# Shaping a minibinder against a T5 Orf172 domain protein

The target is a bacteriophage T5 Orf172 DNA-binding domain-containing protein, possibly a single domain of it. Its binding site combines helical surface with neighboring loops, and the binder is an 89-residue miniprotein.

Target sequence: MSKQICYVIINPAWPEWVKIGFTSKEEMKTRLSTYQTGSPFRDYEVYHEVYFDDAKAAEKEVNKRLKQMNATQGTGKEWYKMPKSIASNMIDSVLDDLEEGSL

Starting binder: SKEDIIAMRFQVVENPKNIPIIGGFRRPPKSPEPPPPGTVRITERPEPLPNGYKVVSIDLEADSKTMSPKEVRKIGREAAEKVKAELLQ

Structure prediction before any mutation:
Amino acid sequence: MSKQICYVIINPAWPEWVKIGFTSKEEMKTRLSTYQTGSPFRDYEVYHEVYFDDAKAAEKEVNKRLKQMNATQGTGKEWYKMPKSIASNMIDSVLDDLEEGSL
Amino acid sequence: SKEDIIAMRFQVVENPKNIPIIGGFRRPPKSPEPPPPGTVRITERPEPLPNGYKVVSIDLEADSKTMSPKEVRKIGREAAEKVKAELLQ
């Protein structure tokens, strides 16, 4: 099973922001540990994770759709000022479209 | 049982310039009972979200033995389009 993960990361220090990313690591726990090294409080959290055959392509499609709805991005393009439920539902929607064959 | 339930959620996102509809499969709720065969349970509710975002959430549940994901998605999309049309008035 060489599935990849497209995910939403949050941090309580920035409650208005979400990060959308991808990883080829097998578990989000491993990916999350990389985020924690940059925080004195180790307060990054995985809010949502979805498995894809090609999570990089999935993340690209998610970013495309968020741009089309004029989502506000931070300087580091992976961060969006948006509710986490919208971000998670967008990733789910991309997976559904792929499995139905409409992407 | 969760395996017997198709569950979907659509969000109609209120935005002054456009009203995107975002939707797809959701994990089934912990409720063990699907709706009656051949029916779709639809729940529409306003959902205030952070940063001034507003959505109308449309949750759908159906018995997977009598409804296909494609049928449920079509019904959910139609419900979301109706909500979008009402918001554009």

On the target, M69, M82, P83, I86 and M90 offer nonpolar surface. The helix carrying I86 and M90 also presents polar S85, N89 and S93 and acidic D92, D96, D97 and E100. All structures and binding outcomes here are computational estimates, and none has been measured.

Each trial modifies the parent sequence, meaning the best design so far. Substitutions carry forward only when the variant outranks that parent.

## The binder's strands and the contacts along the target helix

Trial 1 makes L49F, and predicted affinity stays about level with the parent sequence. In the binder's second strand, leucine and phenylalanine both rest against target P83 and I86. Binder F25 loses its contact with target D96. The larger ring seems tolerated but finds no new partner, and leucine stays.

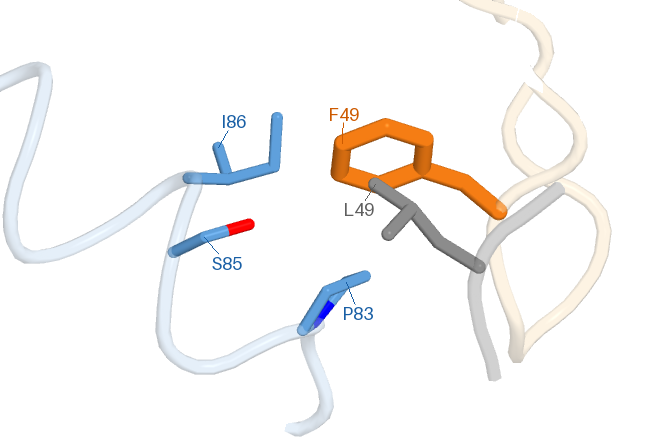
L49F beside target P83, S85 and I86, with the old side chain in gray, the new one in orange and target residues in blue. Here and below, any dashes link polar atoms that lie close in one sampled model; the text follows the consensus of the predictions, so the two can differ.

Trial 2 pairs G24S with R73Y, and the predicted outcome for binding is a loss. In the parent, loop residue G24 grazes the target helix, while R73, in the binder's first helix, forms a salt bridge with target E100. The variant has no reliable pose. Removing a positive charge beside an acidic surface may hurt, but the serine could also contribute.

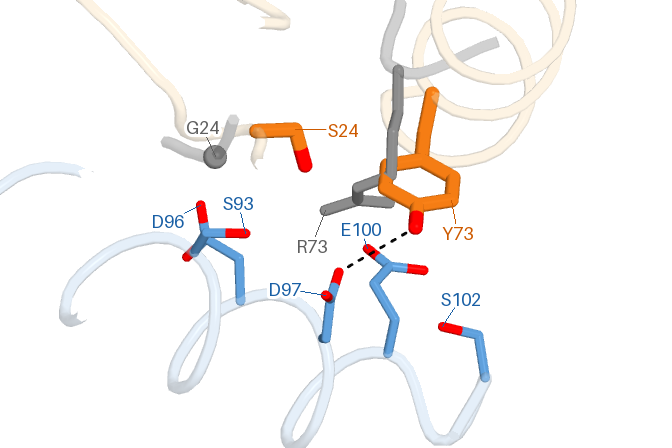
G24S and R73Y with target S93, D96, D97 and E100.

With G23R and R73E in trial 3, the binder is expected to rank far below the parent sequence. The backbone of binder G23 originally hydrogen-bonds to target S93. Arginine may crowd that approach, and glutamate at 73 would face a like charge in target E100. Without a dependable pose, both explanations remain inferences.

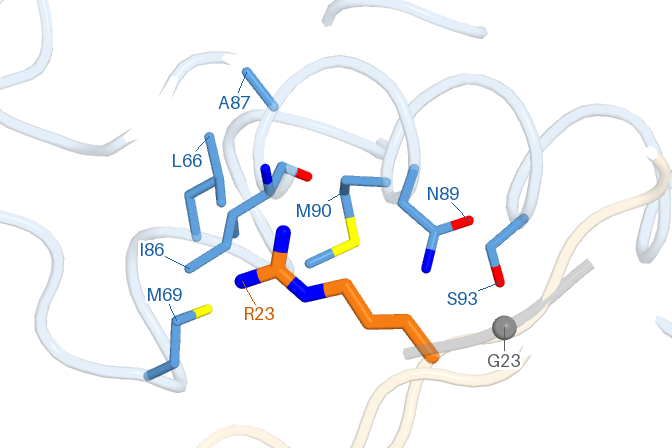
G23R laid onto the earlier design's pose, near target M69, N89, M90 and S93.

In trial 4, the modelled affinity of the Q11L, L49T variant comes out behind the parent's. Q11, in the binder's first strand, hydrogen-bonds to target S85 and N89, which a leucine side chain cannot do. Threonine at 49 offers less nonpolar surface to target P83 and I86. The new arrangement is uncertain, and either change could be responsible.

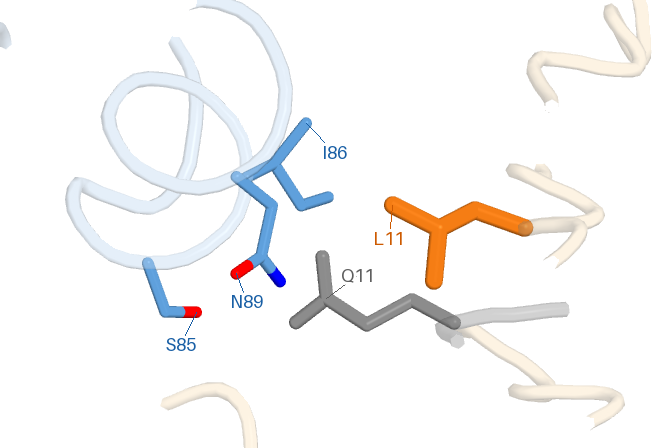
Q11L beside target S85, I86 and N89.

## The third strand and the loop at positions 22 to 24

Trial 5 combines G24P and Y53W, giving a large predicted improvement in affinity. In the binder's third strand, tyrosine lies against target M82, P83 and I86. Tryptophan keeps M82 and P83, leaves I86, and reaches M69 and A71. Proline, like the glycine before it, only brushes the target.

Elsewhere, binder N18 gains a hydrogen bond to the backbone of target Q68, while binder Q11 and I22 lose theirs to target S85 and N89, respectively. The broader ring may cover the nonpolar patch better, and proline may steady the loop, but this trial cannot divide the credit. Both enter the parent sequence.

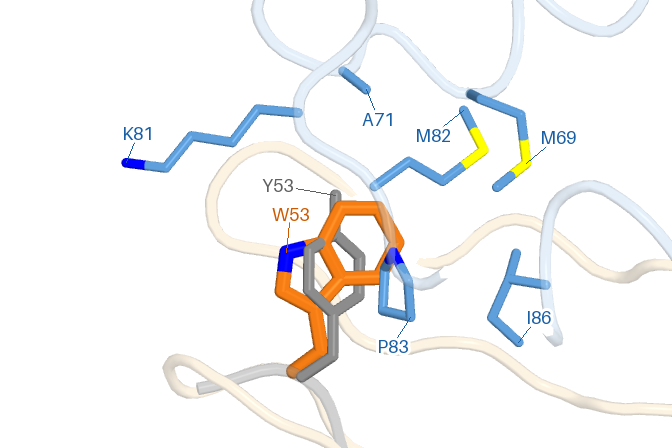
Y53W among target M69, A71, M82, P83 and I86.

Trial 6 makes G23F and W53Y, and the computed outcome is a large loss of binding. Binder F23 gains contact with target M69, M90 and S93, while tyrosine gives up M69 and A71 and returns to I86. Binder P20 and I22 lose their packing against target M69 and I86, respectively. Phenylalanine may be displacing its loop neighbors, although the smaller ring at 53 could matter too.

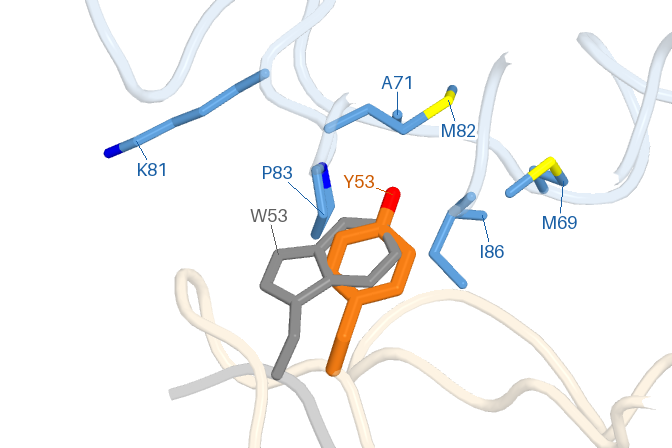
W53Y with target M69, A71, M82, P83 and I86.

With Q11S and I22K in trial 7, the binder is predicted to rank far below its parent. Binder I22 sits against target M69, I86, N89 and M90, a mostly nonpolar setting for a lysine charge. Serine may also be too short to keep the hydrogen bond from position 11 to target N89. No trustworthy pose emerges.

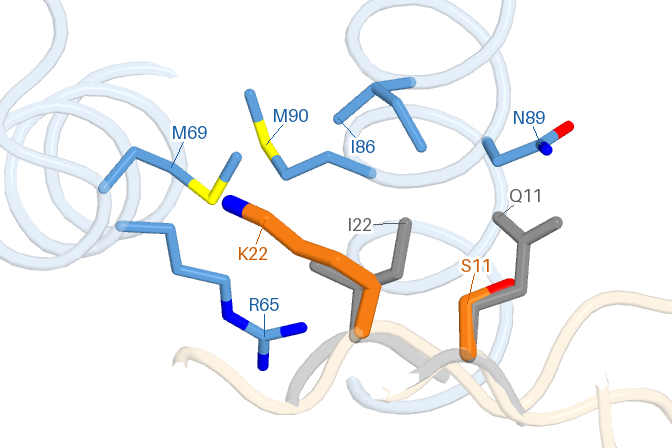
I22K and Q11S laid onto the earlier design's pose, with target R65, M69, I86, N89 and M90.

In trial 8, the predicted affinity of the I22E variant falls far behind the parent's. Its placement is unresolved, but this single substitution isolates position 22. The likely cost is stripping water from a carboxylate to fit it where isoleucine meets target M69, I86 and M90.

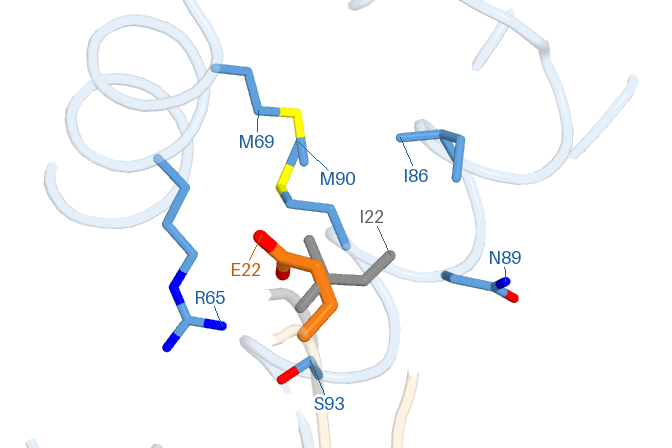
I22E near target M69, I86, N89 and M90.

Trial 9 joins I22F and G23E, and computed affinity declines steeply. The variant cannot be placed with confidence. Phenylalanine keeps position 22 nonpolar but changes its size and shape. Glutamate adds bulk and negative charge where binder G23 skims target S93 and D97. Either could disturb the loop's fit.

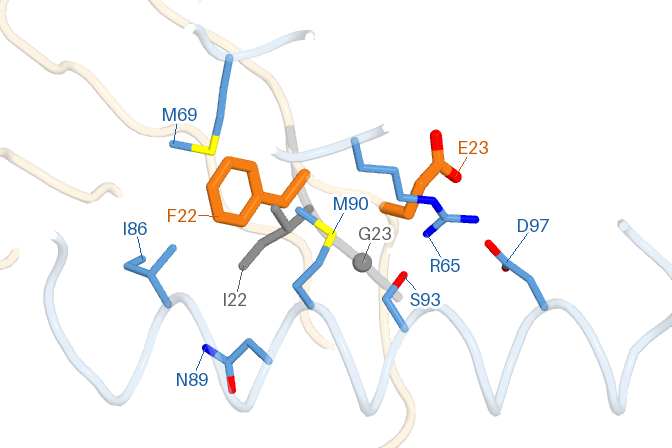
I22F and G23E with target M69, I86, M90, S93 and D97.

## Facing the acidic end of the target helix

Trial 10 makes K70A, and the predicted outcome for binding is an improvement. At this position in the binder's first helix, both lysine and alanine make only glancing contact with target E100. The contacts do not explain the gain. A70 joins P24 and W53 in the parent sequence.

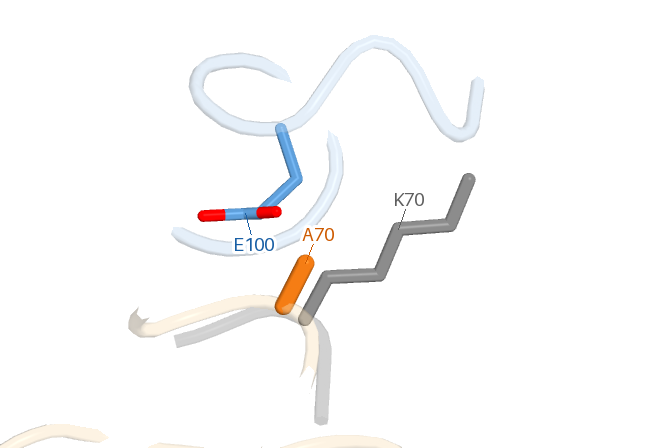
K70A beside target E100.

With P24L in trial 11, the binder is expected to rank far below this parent. Binder P24 only grazes target D92, S93, D96 and D97, and the leucine variant has no settled pose. Since leucine is also nonpolar, proline's value probably lies in its ring, which restricts the backbone.

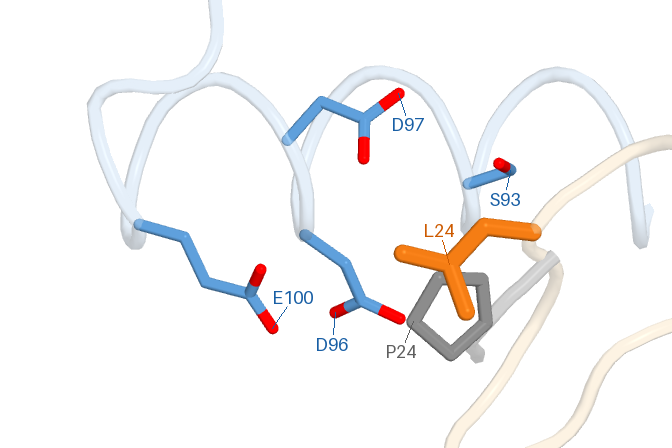
P24L with target S93, D96, D97 and E100.

In trial 12, the modelled affinity of the P24N, W53N variant comes out far behind. Binder N24 hydrogen-bonds to target D97, but N53 scarcely reaches target M69, whereas tryptophan covers M69, M82, P83 and I86. The binder shifts, losing the hydrogen bonds from its Q11 and N18 to target N89 and Q68. The new polar contact apparently cannot offset these changes.

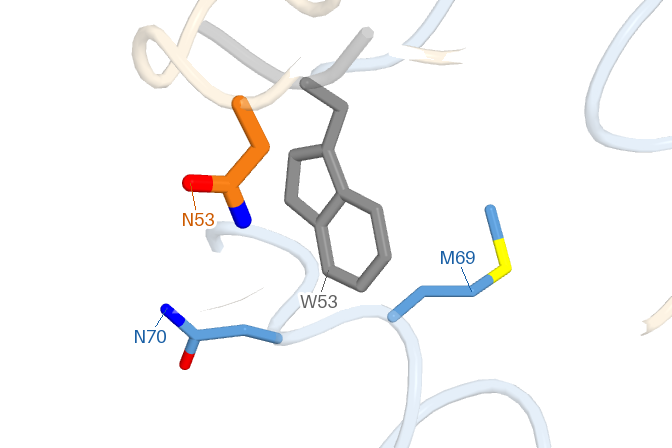
W53N near target M69 and N70, with the old binder laid onto the new pose.

Trial 13 makes P24E, and predicted affinity drops sharply. No reliable pose results. Repulsion from target D96 and D97 is plausible, but uncharged leucine also fares badly here, so losing proline's backbone constraint is the more general explanation.

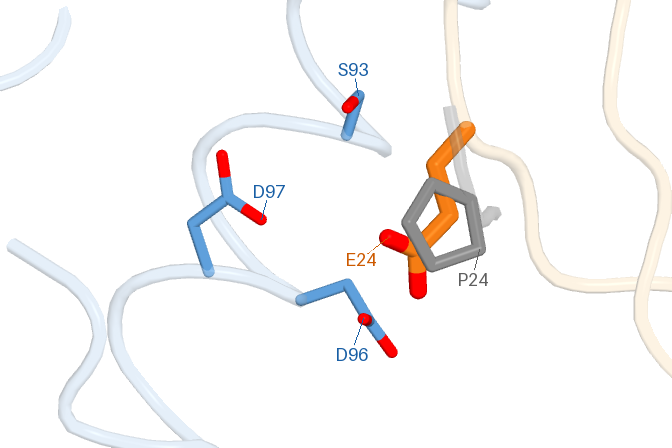
P24E laid onto the earlier design's pose, beside target S93, D96 and D97.

## The nonpolar patch and its borders

Trial 14 combines I22L and W53Y, and the computed outcome is a large loss of binding. In the parent, I22 meets target I86, N89 and M90, and W53 spans the neighboring patch. Both substitutions are conservative, which suggests that branching at 22, ring size at 53, or both matter beyond simple hydrophobicity. The variant's contacts remain uncertain.

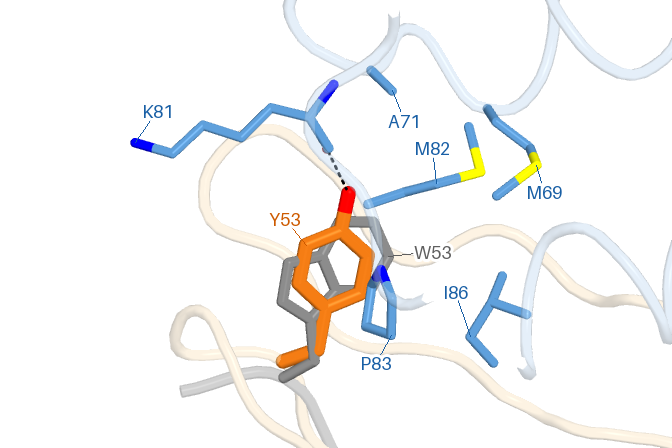
W53Y beside target M69, M82, P83 and I86.

With F25D in trial 15, the binder is predicted to rank far below the parent sequence. The loop phenylalanine lies against target N89 and D92. Aspartate still touches D92, bringing negative charges together. Repulsion and loss of the ring probably outweigh a new hydrogen bond from binder R9 to target N89.

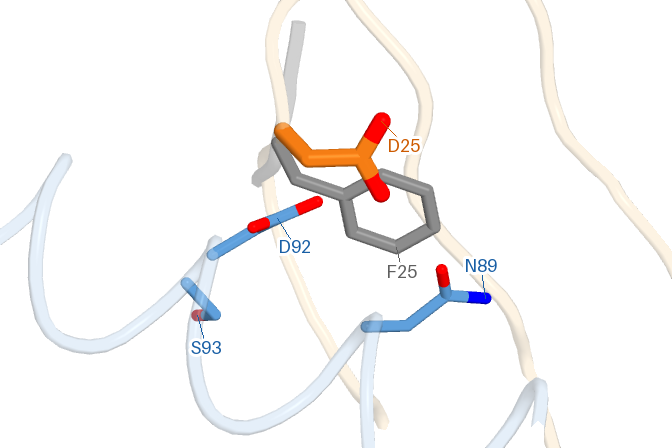
F25D with target N89, D92 and S93.

In trial 16, the predicted affinity of the N15T, N51L variant comes out ahead. Binder loop position 15 only brushes target M69 with either side chain. In another loop, N51 contacts target E16, while leucine also reaches K81 and M82. Target I86 gains contact with binder V13 and loses it with W53. Leucine's wider packing is a plausible cause, though it is not tested alone. Both substitutions are kept.

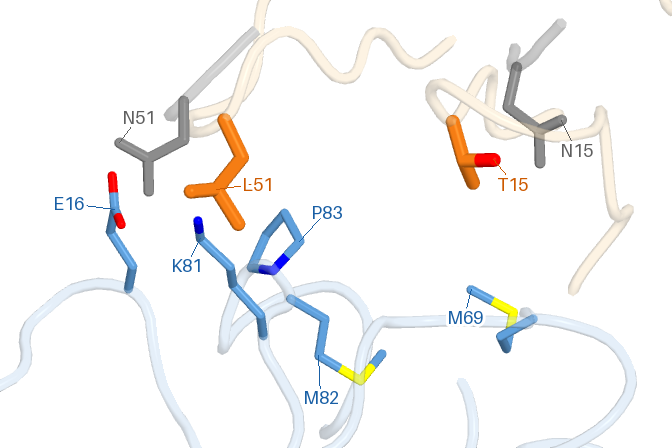
N51L and N15T with target E16, M69, K81, M82 and P83.

## The whole interface

The best design carries N15T, G24P, N51L, Y53W and K70A. It ranks far above the start in predicted binding, and its interface is modelled with confidence.

Final binder: SKEDIIAMRFQVVETPKNIPIIGPFRRPPKSPEPPPPGTVRITERPEPLPLGWKVVSIDLEADSKTMSPAEVRKIGREAAEKVKAELLQ

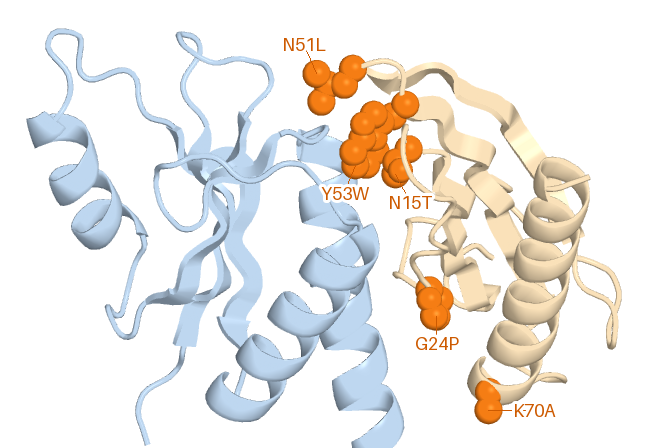
The final complex, with the target in pale blue, the binder in pale orange and side chains that differ from the start as orange spheres.

The predictions favor nonpolar coverage of target M69, M82, P83, I86 and M90. The binder supplies it with isoleucine at 22, tryptophan at 53 and leucine at 51, supported by V13, P20 and P50. Position 49 accepts leucine or phenylalanine. Along the target helix, the favored loop has proline at 24 and phenylalanine at 25, and alanine is preferred to lysine at binder position 70.

Evidence from paired substitutions also favors keeping binder G23 small, Q11 able to hydrogen-bond to target N89, and R73 positive. In the final model, R73 forms salt bridges with target D96 and D97, and binder R26 also pairs with D96. The predictions argue against placing charge at 22, replacing proline at 24, shrinking the ring at 53, or pointing acidic side chains at the target's acidic helix.